Designing a nanobody against arsenate reductase

A methionine stands out on one face of arsenate reductase from Sphingomonadaceae, offering a flexible, oily side chain among aspartates and glutamates. The binder modelled against this patch is a 126-residue nanobody with three binding loops, CDR1, CDR2 and CDR3. Every structure and outcome here is computed, and none is measured.

Target sequence: MTKTATMTFNPRCGTARKTKAILEEEGYDVTVIEYLKTPLSRDELKRLYDRAGMSAKDGLRAKEQIAKDMNLADASDDEILDAMVEHPILVNRPLVETEKGVILARPQDEVRKIL

Starting nanobody: EVQLVESGGGLVQPGGSLRLSCAASGFTFSNKIMSWVRQAPGKGLEWIGRIFQSGSTRYNPSLKSLVTISRDNSKNTLYLQMNSLRAEDTATYYCARNFLPSISKGGITPGALGYWGQGTTVTVSS

Computed backbone of the complex, before any changes:
Amino acid sequence: MTKTATMTFNPRCGTARKTKAILEEEGYDVTVIEYLKTPLSRDELKRLYDRAGMSAKDGLRAKEQIAKDMNLADASDDEILDAMVEHPILVNRPLVETEKGVILARPQDEVRKIL
Amino acid sequence: EVQLVESGGGLVQPGGSLRLSCAASGFTFSNKIMSWVRQAPGKGLEWIGRIFQSGSTRYNPSLKSLVTISRDNSKNTLYLQMNSLRAEDTATYYCARNFLPSISKGGITPGALGYWGQGTTVTVSS
């Protein structure tokens, strides 16, 4: 029986590449979501954060200029989700889902908690 | 193909109220953060506020007691309700699609990007 994982993936992100390598070494069949090209829906982002025990704020790339310009540091989680739908660059990565759970694998070794 | 058409402007007496509308077409309105801005004669652009897809609003602190932004996603329409109007509220009012980087800081920098309508003029005079 093949172990499967799905992860948000930006090929320019070193942490994402290292996380994918860990999953492959552990025998996972990895499906990547290039979320900057094919953005996640609001419902899917919400589902993943809920399963991870994370707020949208925990998943926000707060250092992005767009996040600063919109003052997302003071925003509610619903407002942050709305902004992430319009501006997928705001979604921190890699967000990894396995049968055991969802985790934001930063640093990459955090993914081992859901293997 | 993106179009934003403001309406509802006109002459109003001090203390009066006015509701402006913005008809949107050429994009999925329900998925976009929308804004109102204004420009008084001889002045720079002033951010009024924004409304998120969910209906949550953020306002310029100097204006938040005077204005209310709402949206009707089924009609692709953005609204600006203004109350207790004063002569200094005389301006051309624009709706704008998308987030403009400088709007959240109370001002709009030259060269900010986004889609804007042609505006509707409000004159507050006795």
């Amino acid at each position: 029986m093949t172990k499967t994982a799905t992860m948000t993936f930006n090929p320019r992100c070193g942490t994402a590449r290292k996380t994918k390598a860990i999953l492959e070494e552990e025998g996972y069949d990895v499906t990547v979501i290039e979320y900057l090209k094919t953005p996640l829906s609001r419902d899917e982002l919400k589902r993943l954060y809920d399963r991870a025990g994370m707020s949208a704020k925990d998943g926000l790339r707060a250092k992005e200029q767009i996040a600063k310009d919109m003052n997302l540091a003071d925003a509610s989680d619903d407002e942050i989700l709305d902004a992430m739908v319009e501006h997928p660059i705001l979604v921190n990565r890699p967000l990894v889902e396995t049968e055991k759970g969802v985790i934001l694998a930063r640093p990459q070794d955090e993914v081992r908690k859901i293997l | 193909e993106v179009q934003l058409v403001e309406s509802g402007g006109g002459l109003v007496q001090p203390g009066g109220s006015l509701r402006l509308s913005c008809a949107a077409s050429g994009f999925t309105f329900s998925n976009k953060i929308m804004s109102w801005v204004r420009q008084a004669p001889g002045k720079g652009l002033e951010w009024i506020g924004r409304i998120f897809q969910s209906g949550s609003t953020r306002y310029n602190p100097s204006l938040k007691s005077l204005v209310t932004i709402s949206r009707d996603n089924s009609k692709n329409t953005l609204y600006l309700q203004m109350n207790s109007l004063r002569a200094e509220d005389t301006a051309t009012y624009y709706c704008a699609r998308n987030f403009l980087p400088s709007i959240s800081k109370g001002g709009i920098t030259p060269g900010a990007l986004g889609y804007w309508g042609q505006g509707t003029t409000v004159t507050v005079s006795s």

Numbering runs sequentially along each chain and follows no antibody scheme. Replacements are always in the nanobody, and each variant is compared with the parent, the best design so far.

The first variant has tyrosine in place of Phe52 in CDR2 and isoleucine in place of Leu100 in CDR3. Phe52 rests against target Met70, Glu79 and Asp82, while Leu100 has no steady partner. Predicted affinity increases, and both replacements are kept. Tyr52 retains Met70 and Glu79, and Ile100 meets target Ile66, Asp69, Met70 and His87, although the binder's Pro101 leaves Asp69. Isoleucine's branched shape may suit this partly hydrophobic patch, but either replacement could supply the gain.

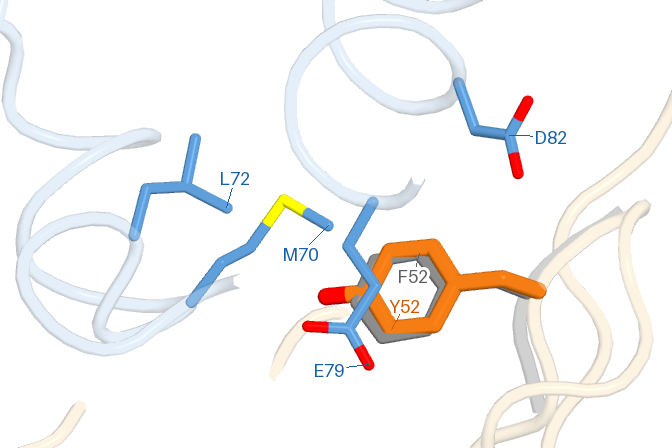
Tyrosine (orange) in place of Phe52 (gray), with target Met70, Leu72, Glu79 and Asp82 (blue). These views use one predicted model apiece and draw its polar contacts as dashes; the description keeps to bonds found in a majority of the models.

Next comes valine in place of Thr109, a CDR3 residue with no lasting target contact. This would seem to leave predicted affinity about where it was, so the parent stays. Valine finds no partner either, which may be why exchanging a hydroxyl for a methyl matters little.

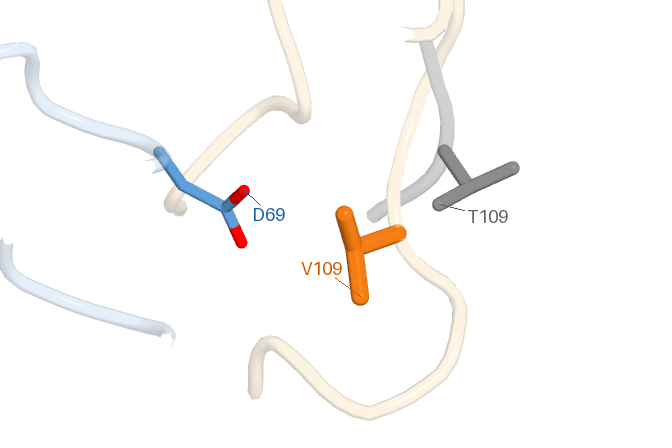
Valine in place of Thr109, with target Asp69 and the parent overlaid on the variant's pose.

Leucine in place of Lys32 in CDR1 is paired with serine in place of Arg50 in CDR2. Lys32 grazes target Glu86, and Arg50 lies against target Met70. The pair is expected to weaken binding greatly and is dropped. The nanobody can no longer be placed reliably, so new contacts cannot be read. Serine may be too short to cover Met70, and losing two positive charges probably hurts beside an acidic surface.

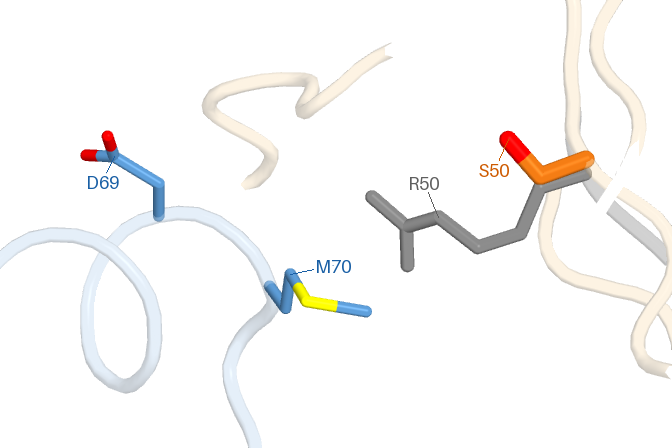
Serine in place of Arg50, with target Asp69 and Met70.

Another variant puts asparagine in place of Lys32, at the edge of target Glu86, and arginine in place of Ser56, a CDR2 residue that nestles against and hydrogen-bonds to target Glu79. Checked computationally, it looks like a large downgrade, with no dependable pose. Arginine complements glutamate in charge but may be too long here, and the lost lysine could also matter.

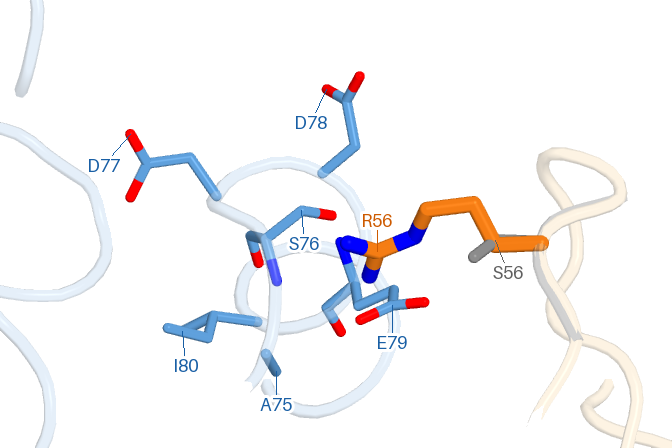
Arginine in place of Ser56, overlaid on the parent's pose beside target residues Ala75 through Ile80.

Asparagine now goes in place of both Ile33 and Tyr52. Ile33, in CDR1, leans on target Glu86, and Tyr52 on target Met70 and Glu79. Predicted affinity falls far below the parent's, and no clear binding arrangement emerges. Small polar side chains probably cannot supply the packing surface of a branched hydrocarbon and a ring.

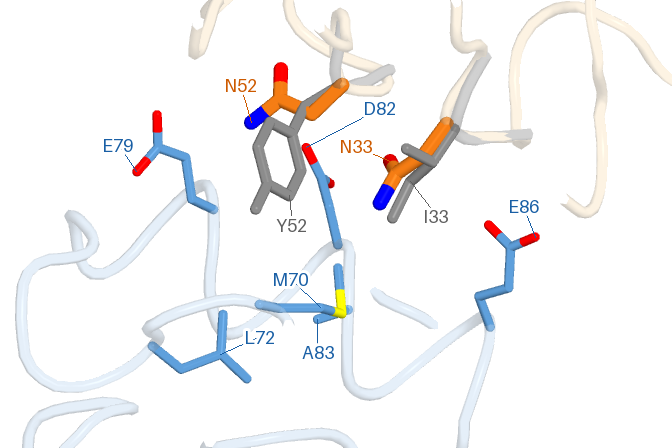
Asparagines in place of Ile33 and Tyr52, overlaid on the parent's pose with target Met70, Glu79, Asp82 and Glu86.

In CDR3, aspartate in place of Asn98 accompanies leucine in place of Ile100. Asn98 brushes target Glu86, while Ile100 touches target Ile66, Asp69, Met70 and His87. These appear to leave modelled affinity much lower and the pose uncertain. Aspartate may repel Glu86, and leucine may fit less well, but their effects cannot be separated.

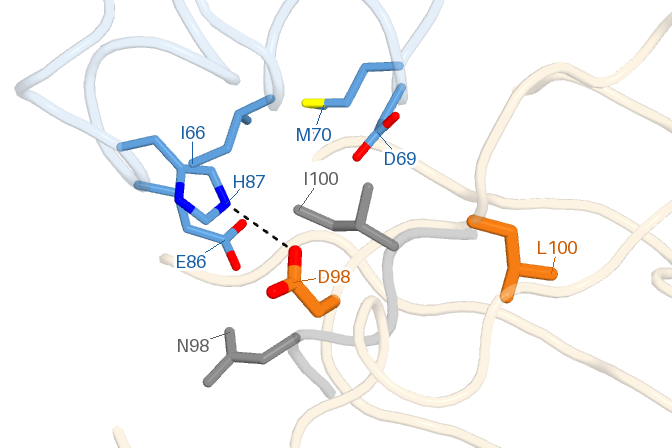
Aspartate in place of Asn98 and leucine in place of Ile100, with target Ile66, Asp69, Met70, Glu86 and His87.

Tyrosine in place of Ser56 alters only that hydrogen-bond partner of target Glu79. It is expected to weaken binding sharply, and no trustworthy pose results. Both side chains carry a hydroxyl, so the likely trouble is the ring, which adds bulk and moves the hydroxyl far from where serine holds it.

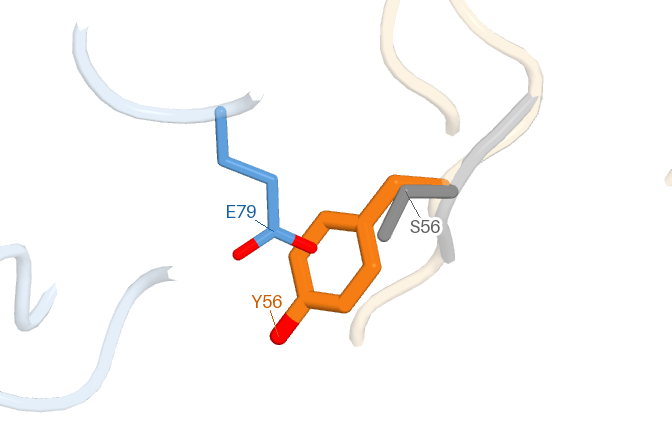
Tyrosine in place of Ser56, overlaid on the parent's pose with target Glu79.

The next variant has asparagine in place of Tyr52 and glycine in place of Arg58, both in CDR2. Tyr52 covers target Met70 and Glu79, while Arg58 forms a salt bridge with Glu79 and a hydrogen bond to the backbone of target Asp74. The computation suggests a severe downgrade and leaves the placement unresolved. Glycine can make neither of arginine's side-chain bonds, which plausibly compounds the loss of the ring.

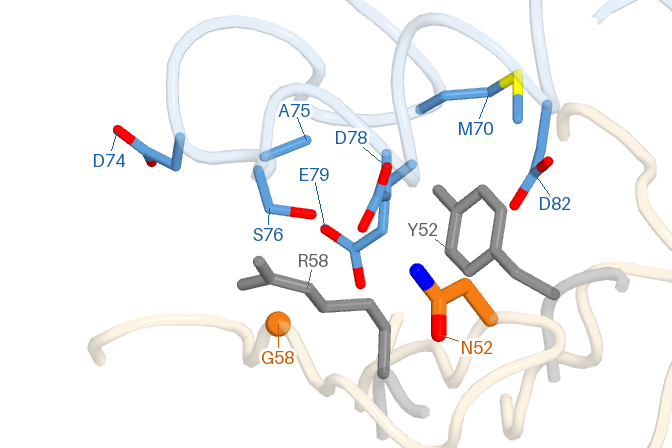
Asparagine in place of Tyr52 and glycine in place of Arg58, with target Met70, Asp74, Glu79 and Asp82.

Histidine in place of both Ser56 and Arg58 changes two partners of target Glu79, the latter also bonded to target Asp74. Computed affinity decreases steeply, with no convincing pose. Histidine is bulkier than serine, shorter than arginine and mostly uncharged, so it may suit neither role.

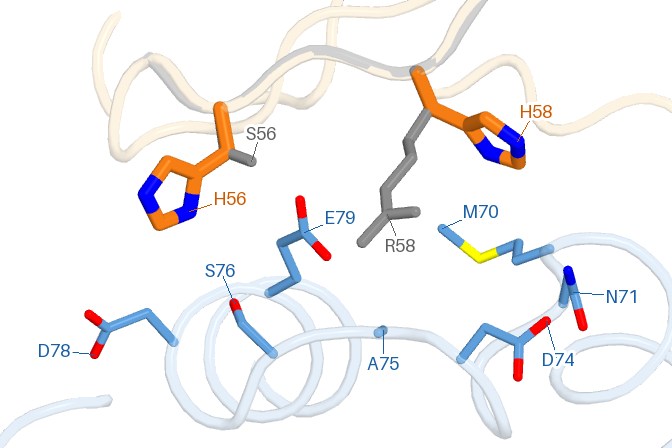
Histidines in place of Ser56 and Arg58, overlaid on the parent's pose with target Met70, Asp74 and Glu79.

Back in CDR1, glutamine goes in place of Lys32 and threonine in place of Ile33. Lys32 skims target Glu86, and Ile33 sits against it. The pair would seem to leave predicted affinity far lower, and the nanobody lacks a settled position. Threonine keeps isoleucine's branching but offers less nonpolar surface, and the lost charge may contribute. The parent is still the first variant.

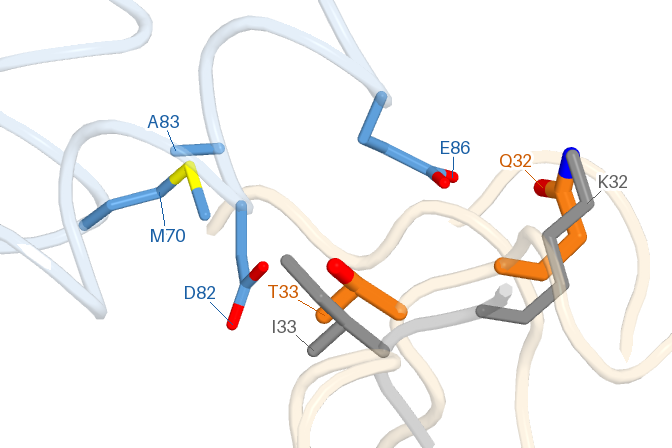
Glutamine in place of Lys32 and threonine in place of Ile33, with target Met70, Asp82, Ala83 and Glu86.

Arginine in place of Gln53 in CDR2 comes with glutamate in place of Ala112 in CDR3. Gln53 touches target Asp82 and hydrogen-bonds to its backbone, while Ala112 has no stable contact. The pair is expected to improve binding and is carried forward. Arg53 lies against target Arg42 and Asp82, with a backbone hydrogen bond to the latter, and Glu112 finds no steady partner. The binder's Ile33 now also reaches Asp82, while its Ser56 loses packing against target Glu79. Arginine's long chain may add enough contact to offset the like charge of Arg42, though neither replacement is tested alone.

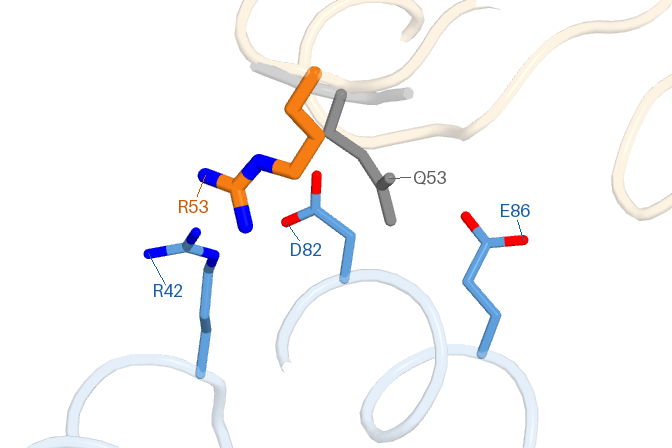
Arginine in place of Gln53, with target Arg42, Asp82 and Glu86.

Glutamate in place of Asn31 changes a CDR1 residue that only grazes target Glu86. Checked in the model, it looks like an upgrade, and it becomes the parent. Glu31 has the same marginal contact, now between like charges, so the contacts do not explain the gain.

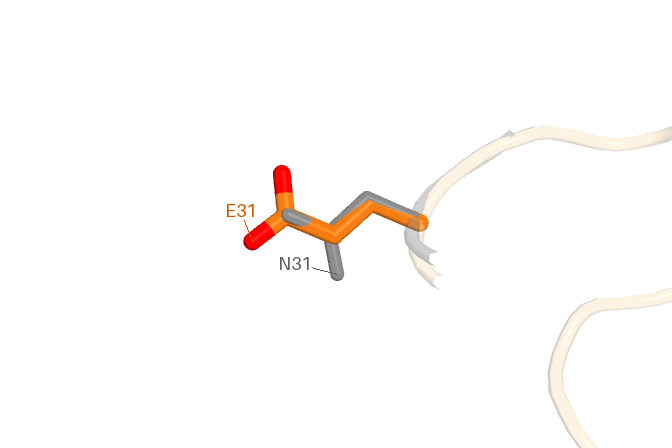
Glutamate in place of Asn31, with no target residue near enough to draw.

Leucine in place of Phe99 alters a CDR3 residue with no persistent target contact. Predicted affinity drops greatly relative to the parent. Leucine makes no steady contact either, so the interface offers no direct explanation. Perhaps the ring supports the loop that presents neighbouring Ile100.

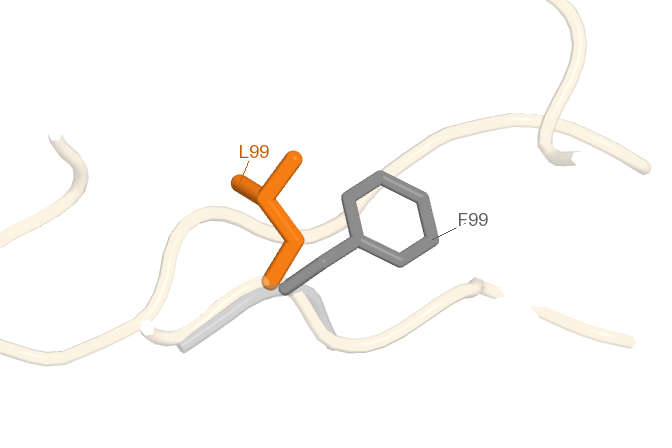
Leucine in place of Phe99, with no target residue close enough to show.

Leucine in place of Phe99 is then combined with arginine in place of Ser54 in CDR2. Of the old residues, only Ser54 lightly touches the target, at Asp82. Together they appear to leave computed affinity much lower, and here the pose also becomes unreliable. Leu99 alone is already costly, and arginine's bulk may add to the disruption.

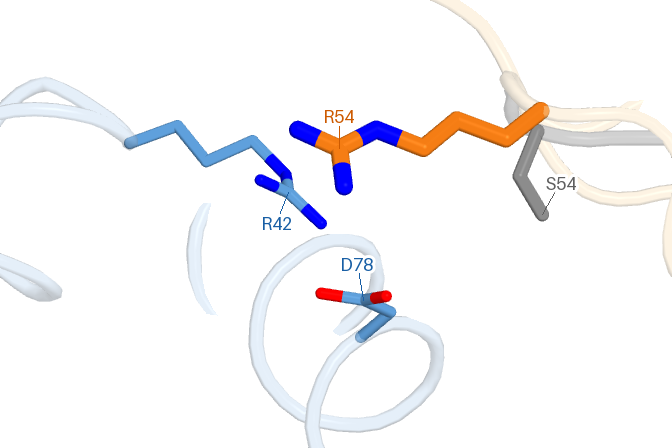
Arginine in place of Ser54, overlaid on the parent's pose with target Arg42 and Asp78.

Phenylalanine in place of Tyr52 is paired with glycine in place of Asn98. In this parent, Tyr52 rests on target Glu79 and Asp82, and Asn98 just reaches target Glu86. The pair is expected to weaken binding markedly and yields no credible placement. Glycine may loosen CDR3, the missing tyrosine hydroxyl may matter, or both.

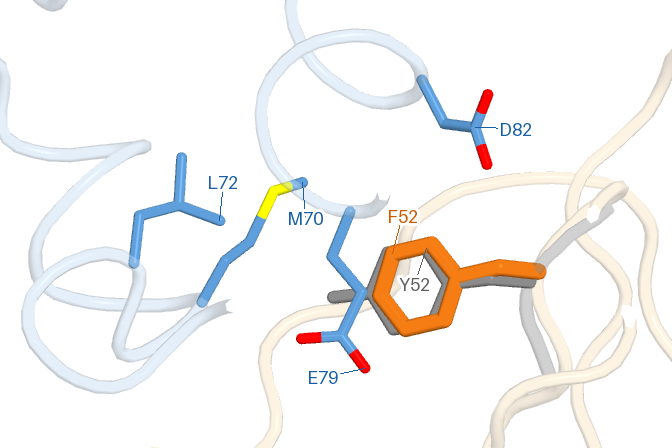
Phenylalanine in place of Tyr52, with target Met70, Leu72, Glu79 and Asp82.

Phenylalanine in place of Tyr52 also appears with arginine in place of Ser54, changing the ring on target Glu79 and Asp82 and the serine at the fringe of Asp82. The prediction points to a large downgrade, so the parent stays. Phe52 lies against target Met70 and Glu79, and Arg54 gains a salt bridge with target Asp78. These reasonable-looking contacts do not explain the loss, but they show that a new salt bridge need not mean a better design.

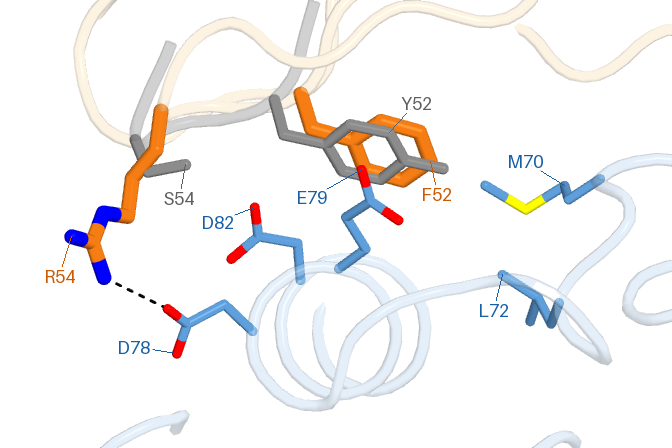
Phenylalanine in place of Tyr52 and arginine in place of Ser54, with target Met70, Asp78, Glu79 and Asp82.

The best design overall carries Glu31, Tyr52, Arg53, Ile100 and Glu112. It is predicted to bind far better than the starting nanobody, with moderate confidence in the modelled interface.

Final nanobody: EVQLVESGGGLVQPGGSLRLSCAASGFTFSEKIMSWVRQAPGKGLEWIGRIYRSGSTRYNPSLKSLVTISRDNSKNTLYLQMNSLRAEDTATYYCARNFIPSISKGGITPGELGYWGQGTTVTVSS

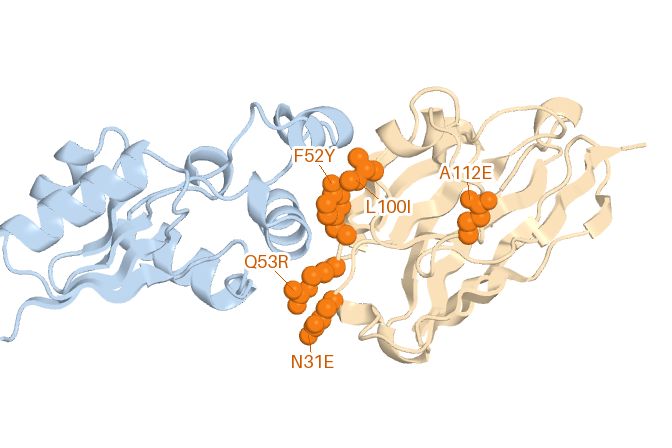
The final complex, with the target pale blue, the nanobody pale orange and the side chains that differ from the start as orange spheres.

Against this target, the predictions favor close packing combined with well-placed polar groups, much of it in CDR2. The binder's Arg50 lies along target Met70 and hydrogen-bonds to its backbone, the Tyr52 ring covers target Glu79 and Asp82, and long Arg53 spans target Arg42 and Asp82. Small Ser56 and positively charged Arg58 both hold Glu79, with Arg58 also reaching the backbone of target Asp74. The other loops supply branched hydrophobic side chains, Ile33 against target Asp82 and Glu86 and Ile100 against target Ile66 and His87, along with a hydrogen bond from Ser102 to target Asp69.

The predictions also favor glutamate at binder position 31 and phenylalanine at 99, despite little direct contact, and they disfavor bulk at 56. Less certainly, because the evidence comes from paired replacements, they argue against shrinking the binder's Ile33 or Tyr52, removing the positive charges at 32, 50 or 58, changing Asn98, or putting arginine at 54. Even on this acidic surface, added positive charge seems useful only where the side chain fits.